# Minibinder variants against a hemerythrin family protein

The target is a hemerythrin family protein from Eubacteriales.

Target sequence: MIIKWRDEFSCYDKTIDEQHKKLIDLINEINDLTQYDDHIDRYDNIVEVFNELIEYSKYHFSHEEALFEEHGYDTFNTKVQIGQHKSFVDQVSAIDLNDLDENQSETLESILDFLSTWLEQHILGIDKKFGDFLREKHEKQL

Starting binder sequence: SPMVEYMLFQAVILYLNGIITERQARAILDRIEAGDISGEDKETLRDARELVSIFGDAMRRYANH

Predicted structure:
């Protein structure tokens, strides 16, 4: 397990937190598949989970971006966060997994380091800031 | 000002993408602040400083486990 959920990751929104937990689970699944020391080629399984990660990331980002608009989130913060979402999707979508067999261990380690670092920094930083905004807005409505 | 807002956006994005360091980002923000900016631009600058600070704190927590 490369990322363990911590309470500090909570954005104070059940749906966002569940989606973040799913992203963490997908990254951990890829990591687990790469750590398996046997004679069985797990390449097809790794590619499948990686593609699921890409598609779920797009779904998750679309959900967040819809919330930014729905709740009137600050224009500057919205632009920054959408830019980060696009940058992540572009980078992970450009990864060519078909060449993994030749340098599988080293390449996968670099990919996992990028994914785990990006997700943790994004949650604890920019997504948490949006979660605080939602919580404050919700409290004002009470 | 659209120009100030763009400069603030660029400093933050360059930092978040790892192109510049936190110190370099803060130096850019300090230079923009010194340029006698409007009250609205000062609010955007405050947001930019907060994002740099939040992300920097997250980076330090990650590095320390």
């Amino acid at each position: 397990m490369i990322i363990k959920w911590r309470d500090e990751f909570s954005c104070y929104d059940k749906t966002i937190d569940e989606q973040h937990k799913k992203l963490i689970d997908l990254i951990n699944e890829i990591n687990d598949l790469t750590q398996y020391d046997d004679h069985i080629d797990r390449y097809d399984n790794i590619v499948e989970v990686f593609n699921e990660l890409i598609e779920y990331s797009k779904y998750h980002f679309s959900h967040e971006e819809a919330l930014f608009e729905e709740h009137g989130y600050d224009t500057f913060n919205t632009k920054v966060q959408i830019g980060q979402h696009k940058s992540f999707v572009d980078q992970v979508s450009a990864i060519d997994l078909n060449d993994l067999d030749e340098n599988q261990s080293e390449t996968l380690e670099s990919i996992l380091d990028f994914l785990s670092t990006w997700l943790e920094q994004h949650i604890l930083g920019i997504d948490k800031k949006f979660g605080d905004f939602l919580r404050e807005k919700h409290e004002k409505q009470l | 000002s659209p120009m100030v807002e763009y400069m603030l956006f660029q400093a933050v994005i360059l930092y978040l993408n790892g192109i510049i360091t936190e110190r370099q980002a803060r130096a850019i923000l300090d230079r923009i602040e010194a340029g006698d900016i409007s009250g609205e631009d000062k609010e955007t600058l405050r947001d930019a400083r907060e994002l740099v600070s939040i992300f920097g704190d997250a980076m330090r927590r990650y590095a320390n486990h």

Every structure and binding outcome here is computed, and none comes from an experiment.

## F9V/H65R

F9V/H65R on the target: a large predicted improvement. In binder helix 1, Phe9 rests against target Lys79 and Val80, and the smaller Val9 keeps both while adding Phe76. At the binder's C-terminus, His65 has no stable partner, whereas Arg65 forms a salt bridge with target Glu8 and lies against Arg6 despite their like charges. Either mutation could account for the gain, and both enter the baseline.

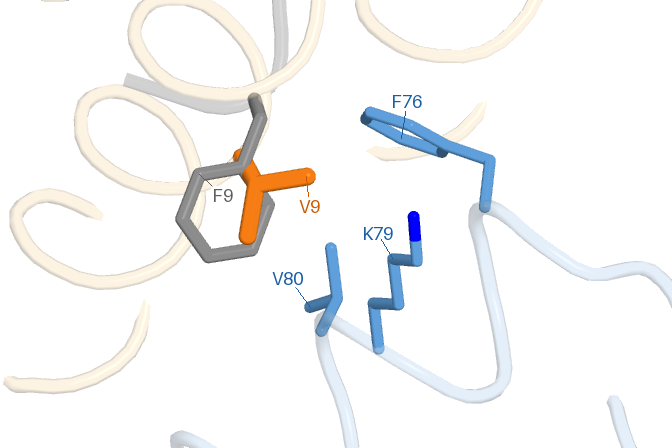
F9V, with the old side chain in gray, the new one in orange, and target Phe76, Lys79 and Val80 in blue. These views use one predicted model apiece and draw its polar contacts as dashes; the discussion ignores those that don't recur across predictions.

## D47K

With D47K, predicted affinity for the target improves. Asp47, in binder helix 3, holds a negative charge close to target Asp74. Lysine turns that likely repulsion into a salt bridge and still touches target Phe76, while binder Leu51 gains a contact with target Asn77. The mutation is carried forward.

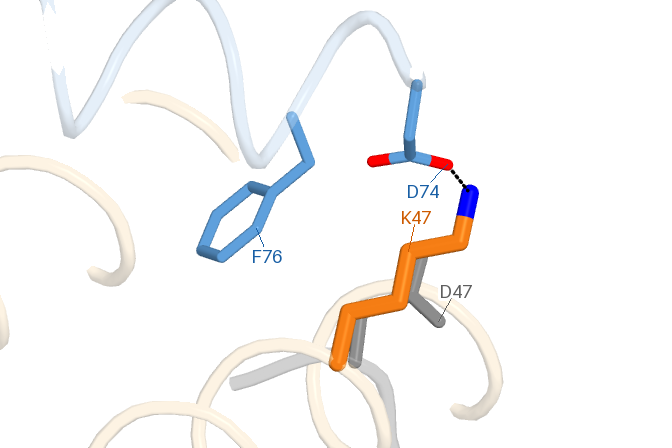
D47K beside target Asp74 and Phe76.

## F55L

According to the prediction, the F55L variant binds far worse than the baseline. Phe55 in binder helix 3 lies against target Gln121, and with leucine the binder cannot be placed reliably. A flat ring may suit this spot better than a branched side chain. Phe55 stays.

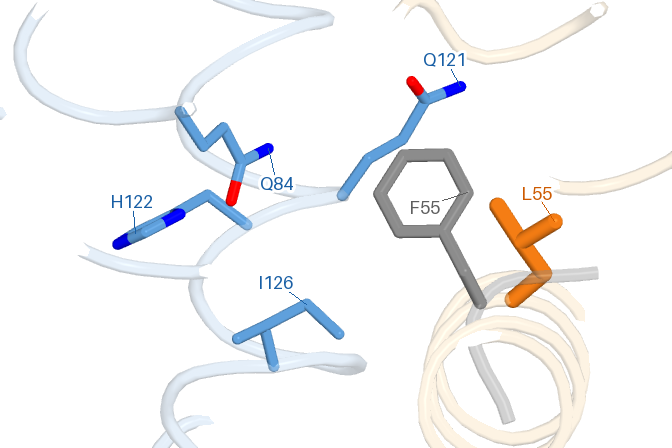
F55L overlaid on the earlier pose, with target Gln84, Gln121, His122 and Ile126.

## L51K/I54H

L51K/I54H on the target: a large predicted impairment. Binder Leu51 sits among target Phe76, Asn77, Val80 and Lys129, while binder Ile54 covers target Gly125 and Lys129. The variant has no dependable binding mode and is dropped. Burying charged or polar groups here is probably costly, though the two effects cannot be separated.

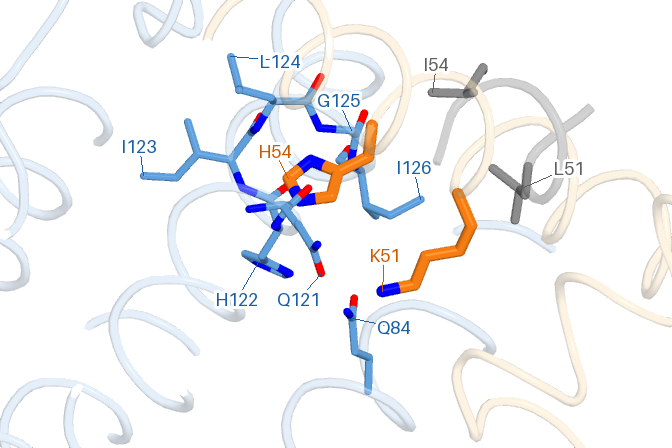
L51K/I54H overlaid on the earlier pose, with target Gln84 and Gln121 through Ile126.

## E50W/I54V

With E50W/I54V, predicted affinity falls sharply. Tryptophan removes the charge that pairs binder Glu50 with target Lys129, and valine shortens the neighboring side chain that meets target Gly125 and Lys129. No convincing complex emerges, and either change could be responsible. The baseline stands.

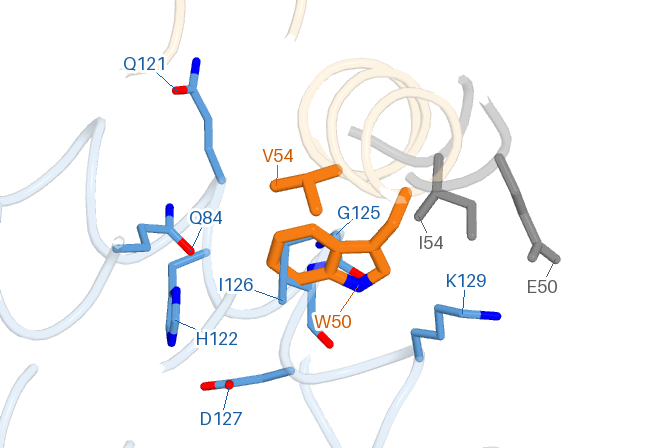
E50W/I54V overlaid on the earlier pose, with target residues including Gly125, Ile126, Asp127 and Lys129.

## E50Q

The E50Q variant is predicted to bind far worse than the baseline. Glutamine is about the size of binder Glu50 but cannot form its salt bridge with target Lys129, and the binder's placement becomes uncertain. This suggests that the charge itself matters, and Glu50 is retained.

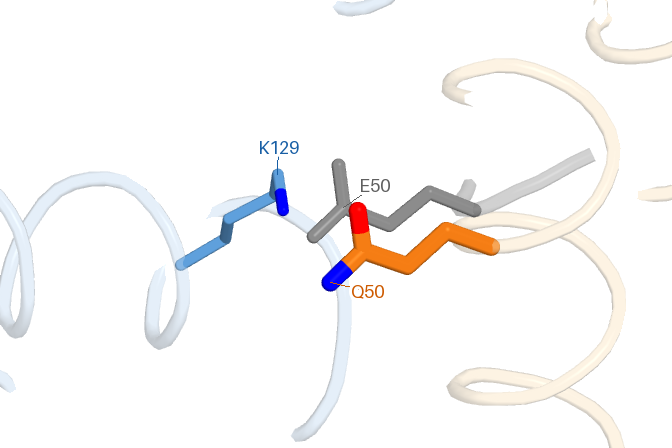
E50Q beside target Lys129.

## M59N/R65Q

M59N/R65Q on the target: a predicted wash. Binder Asn59 keeps methionine's contact with target Gln121 and adds a hydrogen bond to it. Binder Arg65, which in this baseline pairs with target Glu120 and lies against Arg6, gives way to a glutamine that hydrogen-bonds to Arg6. The new bonds and relieved repulsion may offset the lost salt bridge. Neither mutation is kept.

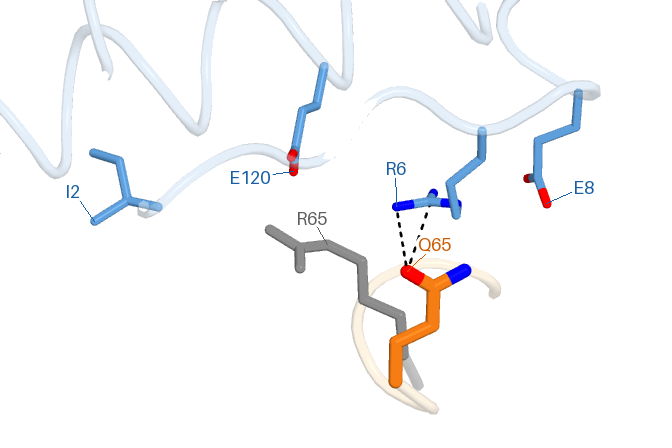
R65Q with target Ile2, Arg6, Glu8 and Glu120.

## A48D

With A48D, computed affinity is much worse. Ala48 in binder helix 3 sits against the ring of target Phe76. Aspartate would press a charge onto that nonpolar surface, a plausible reason why no reliable pose is found. The variant is set aside.

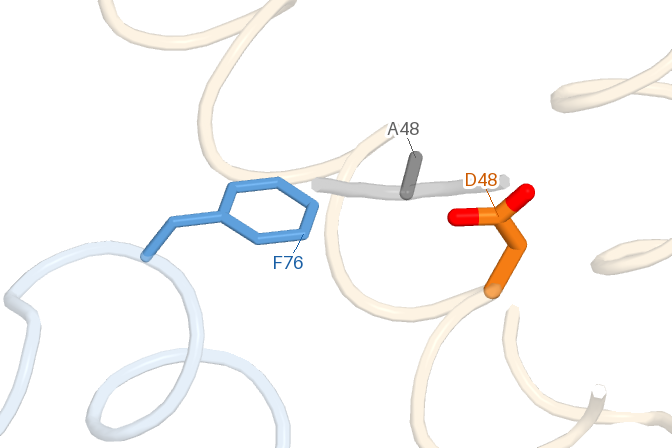
A48D overlaid on the earlier pose, with target Phe76.

## A48M

According to the prediction, the A48M variant binds far worse than the baseline. Methionine is nonpolar enough for target Phe76, yet the binder again lacks a clear placement. Together with the aspartate result, this suggests that there is little room for more than a methyl group. Binder Ala48 stays.

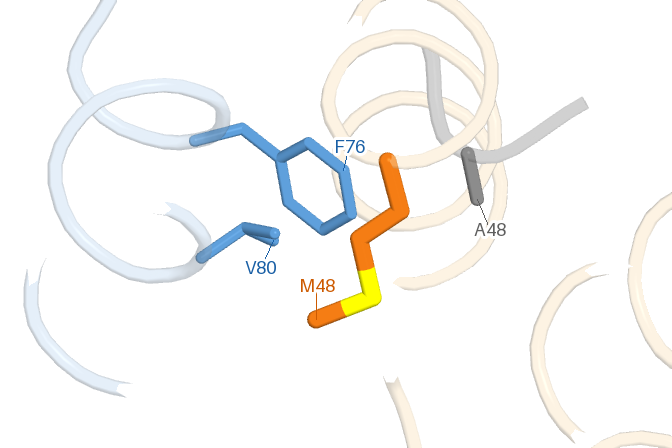
A48M overlaid on the earlier pose, with target Phe76 and Val80.

## V9A/V12A

V9A/V12A on the target: a severe predicted impairment. In the baseline, both binder valines touch target Val80, and Val9 also reaches target Phe76 and Lys79. The variant docks differently, with Ala9 on target Gly83 and Lys86, and Ala12 on target Val80 and Gly83. Two alanines probably offer too little surface to hold helix 1 in place, and the valines remain.

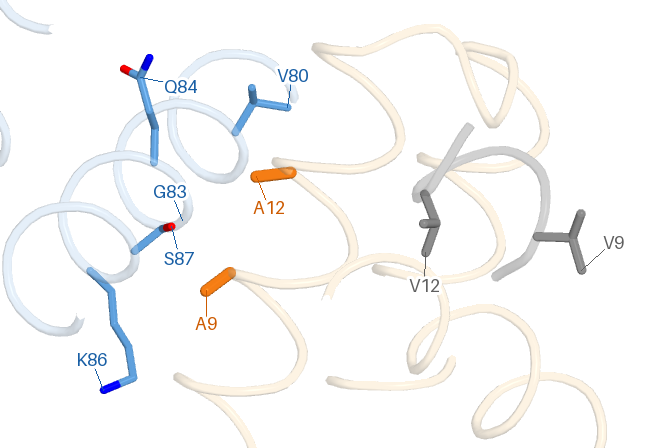
V9A/V12A, with the old binder overlaid on the new pose, near target Val80, Gly83, Gln84, Lys86 and Ser87.

## I13L

With I13L, predicted affinity improves. Ile13 in binder helix 1 contacts target Val80 and Gly83, and leucine keeps both while extending to Gln84. The two side chains are isomers, so the gain likely reflects shape, with leucine branching farther from the backbone. Leu13 joins the baseline.

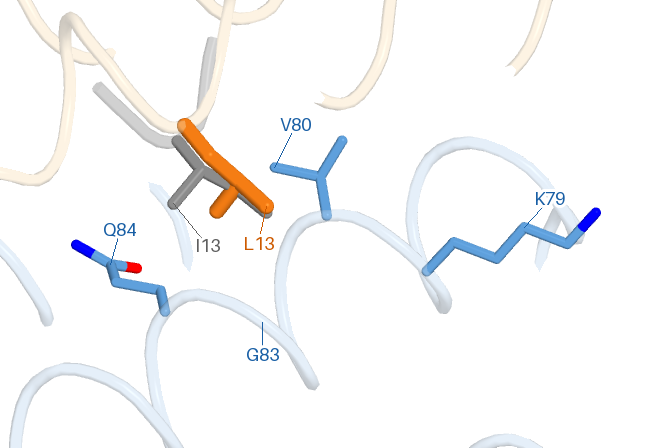
I13L with target Lys79, Val80, Gly83 and Gln84.

## T44L

The T44L variant is predicted to bind far worse than the baseline. Thr44 in binder helix 3 touches target Phe76, but with leucine the binder shifts and this position has no lasting contact. As at binder position 48, extra bulk may not fit beside the ring. Thr44 is retained.

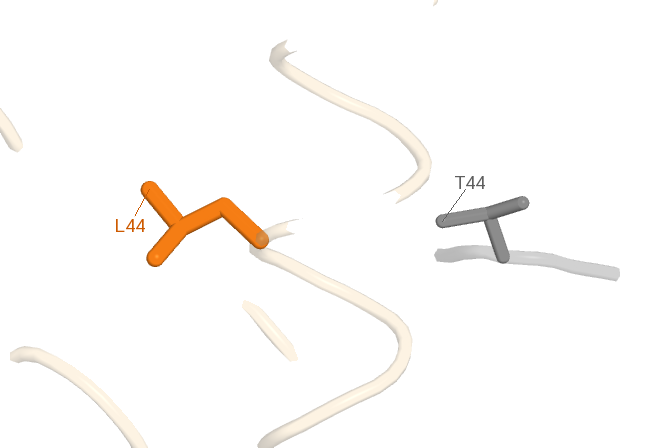
T44L, with the old binder overlaid on the new pose and no target residue near enough to draw.

## E50D

E50D on the target: a large predicted impairment. Aspartate preserves the charge of binder Glu50 but is one methylene shorter. The salt bridge to target Lys129 disappears, the pose changes, and Asp50 finds no consistent partner. The position appears to need reach as well as charge, and the baseline is unchanged.

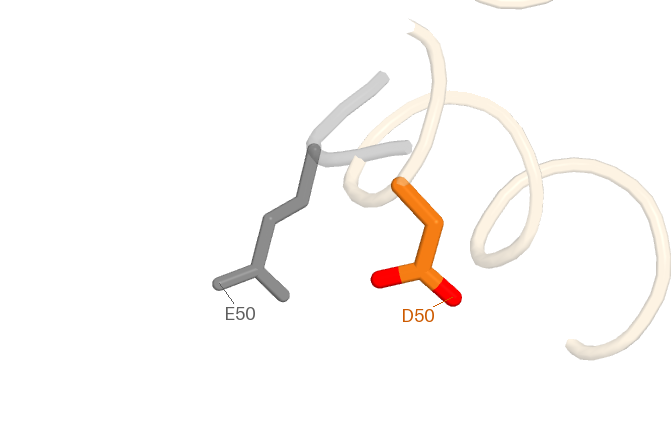
E50D, with the old binder overlaid on the new pose and no target residue within drawing range.

## E5S/R61K

With E5S/R61K, expected affinity worsens. Glu5 in binder helix 1 forms a salt bridge with target Lys79, whereas serine only grazes Lys79 and Phe76. Binder position 61 is marginal in both models, with arginine brushing target Leu124 and lysine brushing target Glu8. The lost bridge is a plausible cause, but no variant isolates it. Both mutations are dropped.

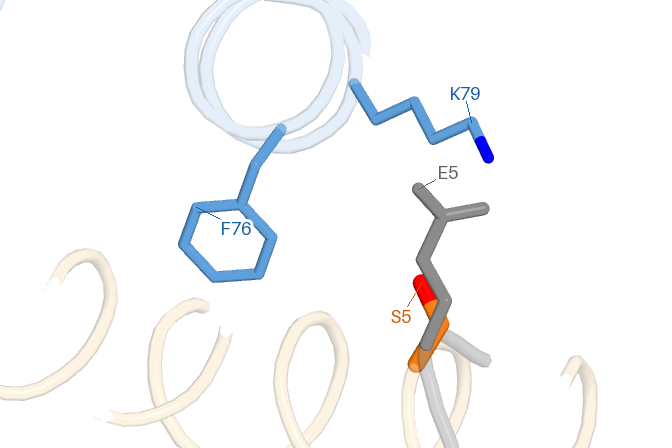
E5S beside target Phe76 and Lys79.

## L51V

According to the prediction, the L51V variant binds worse than the baseline. Binder Leu51 fits against target Phe76, Asn77, Val80 and Lys129, while the shorter valine only skims Phe76, Asn77 and Ile126. A new contact between binder Phe55 and target Ile126 apparently fails to make up for the looser packing. Leu51 stays.

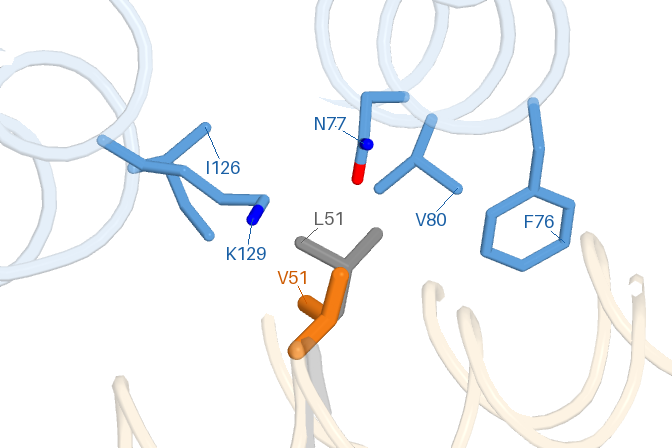
L51V with target Phe76, Asn77, Val80, Ile126 and Lys129.

## F55H/Y62N

F55H/Y62N on the target: a predicted improvement. Binder Tyr62 hydrogen-bonds to target Thr117 and lies along Glu120 and Gln121; asparagine instead bonds to Glu120 and touches Leu124. Binder His55 keeps a flat ring but makes only faint contact with target Gln121, and binder Arg65 settles against target Arg6. The new hydrogen bond may help, though the credit cannot be divided. Both mutations are carried forward.

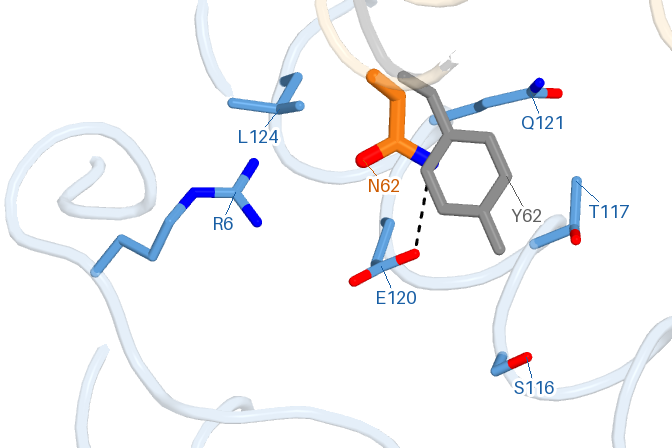
Y62N with target Arg6, Ser116, Thr117, Glu120, Gln121 and Leu124.

## V12K

With V12K, predicted affinity drops steeply. Val12 in binder helix 1 meets target Val80, and lysine leaves the complex without a trustworthy pose. A long, charged side chain probably cannot be accommodated in this nonpolar contact. Val12 is retained.

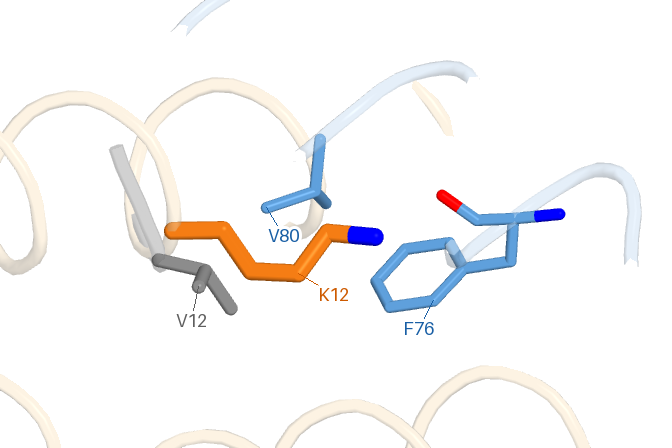
V12K overlaid on the earlier pose, with target Phe76 and Val80.

## F9V/I13L/D47K/F55H/Y62N/H65R

The best design overall combines these six mutations. It is predicted to bind far better than the start, and its interface is modelled with confidence.

Final binder sequence: SPMVEYMLVQAVLLYLNGIITERQARAILDRIEAGDISGEDKETLRKARELVSIHGDAMRRNANR

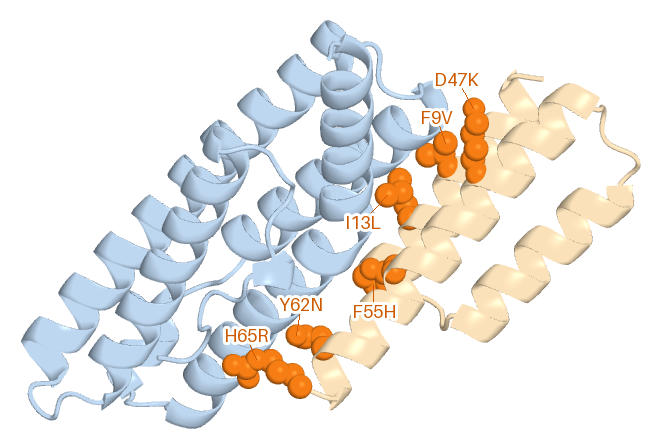
The final complex, with the target in pale blue, the binder in pale orange, and side chains that differ from the start as orange spheres.

## What this target wants from a binder

The predictions favor a closely fitted, mostly nonpolar surface over target Phe76 and Val80. Binder helix 1 supplies Leu8, Val9, Val12 and Leu13, and helix 3 supplies Thr44, Ala48 and Leu51. Binder Leu16 and Ile54 extend this surface toward target Gln84, Gly125 and Ile126. Size appears to matter as much as hydrophobicity: positions 44 and 48 do best with small side chains, and positions 13 and 51 with leucine.

Around that core, the predictions favor complementary charges, pairing binder Lys47 with target Asp74, binder Glu50 with target Lys129 and, less certainly, binder Glu5 with target Lys79. Toward the binder's C-terminus, they favor a ring at position 55, with histidine doing well alongside Asn62. Positions 59 and 65 seem more tolerant of polar substitutions, although that evidence comes from paired mutations.

The changes to avoid, on these predictions, are charges at binder positions 12, 48 and probably 51, added bulk at 44 or 48, and leucine at 55. The same goes for trimming Leu51, reducing both helix 1 valines at 9 and 12 to alanine, and taking either charge or length away from Glu50.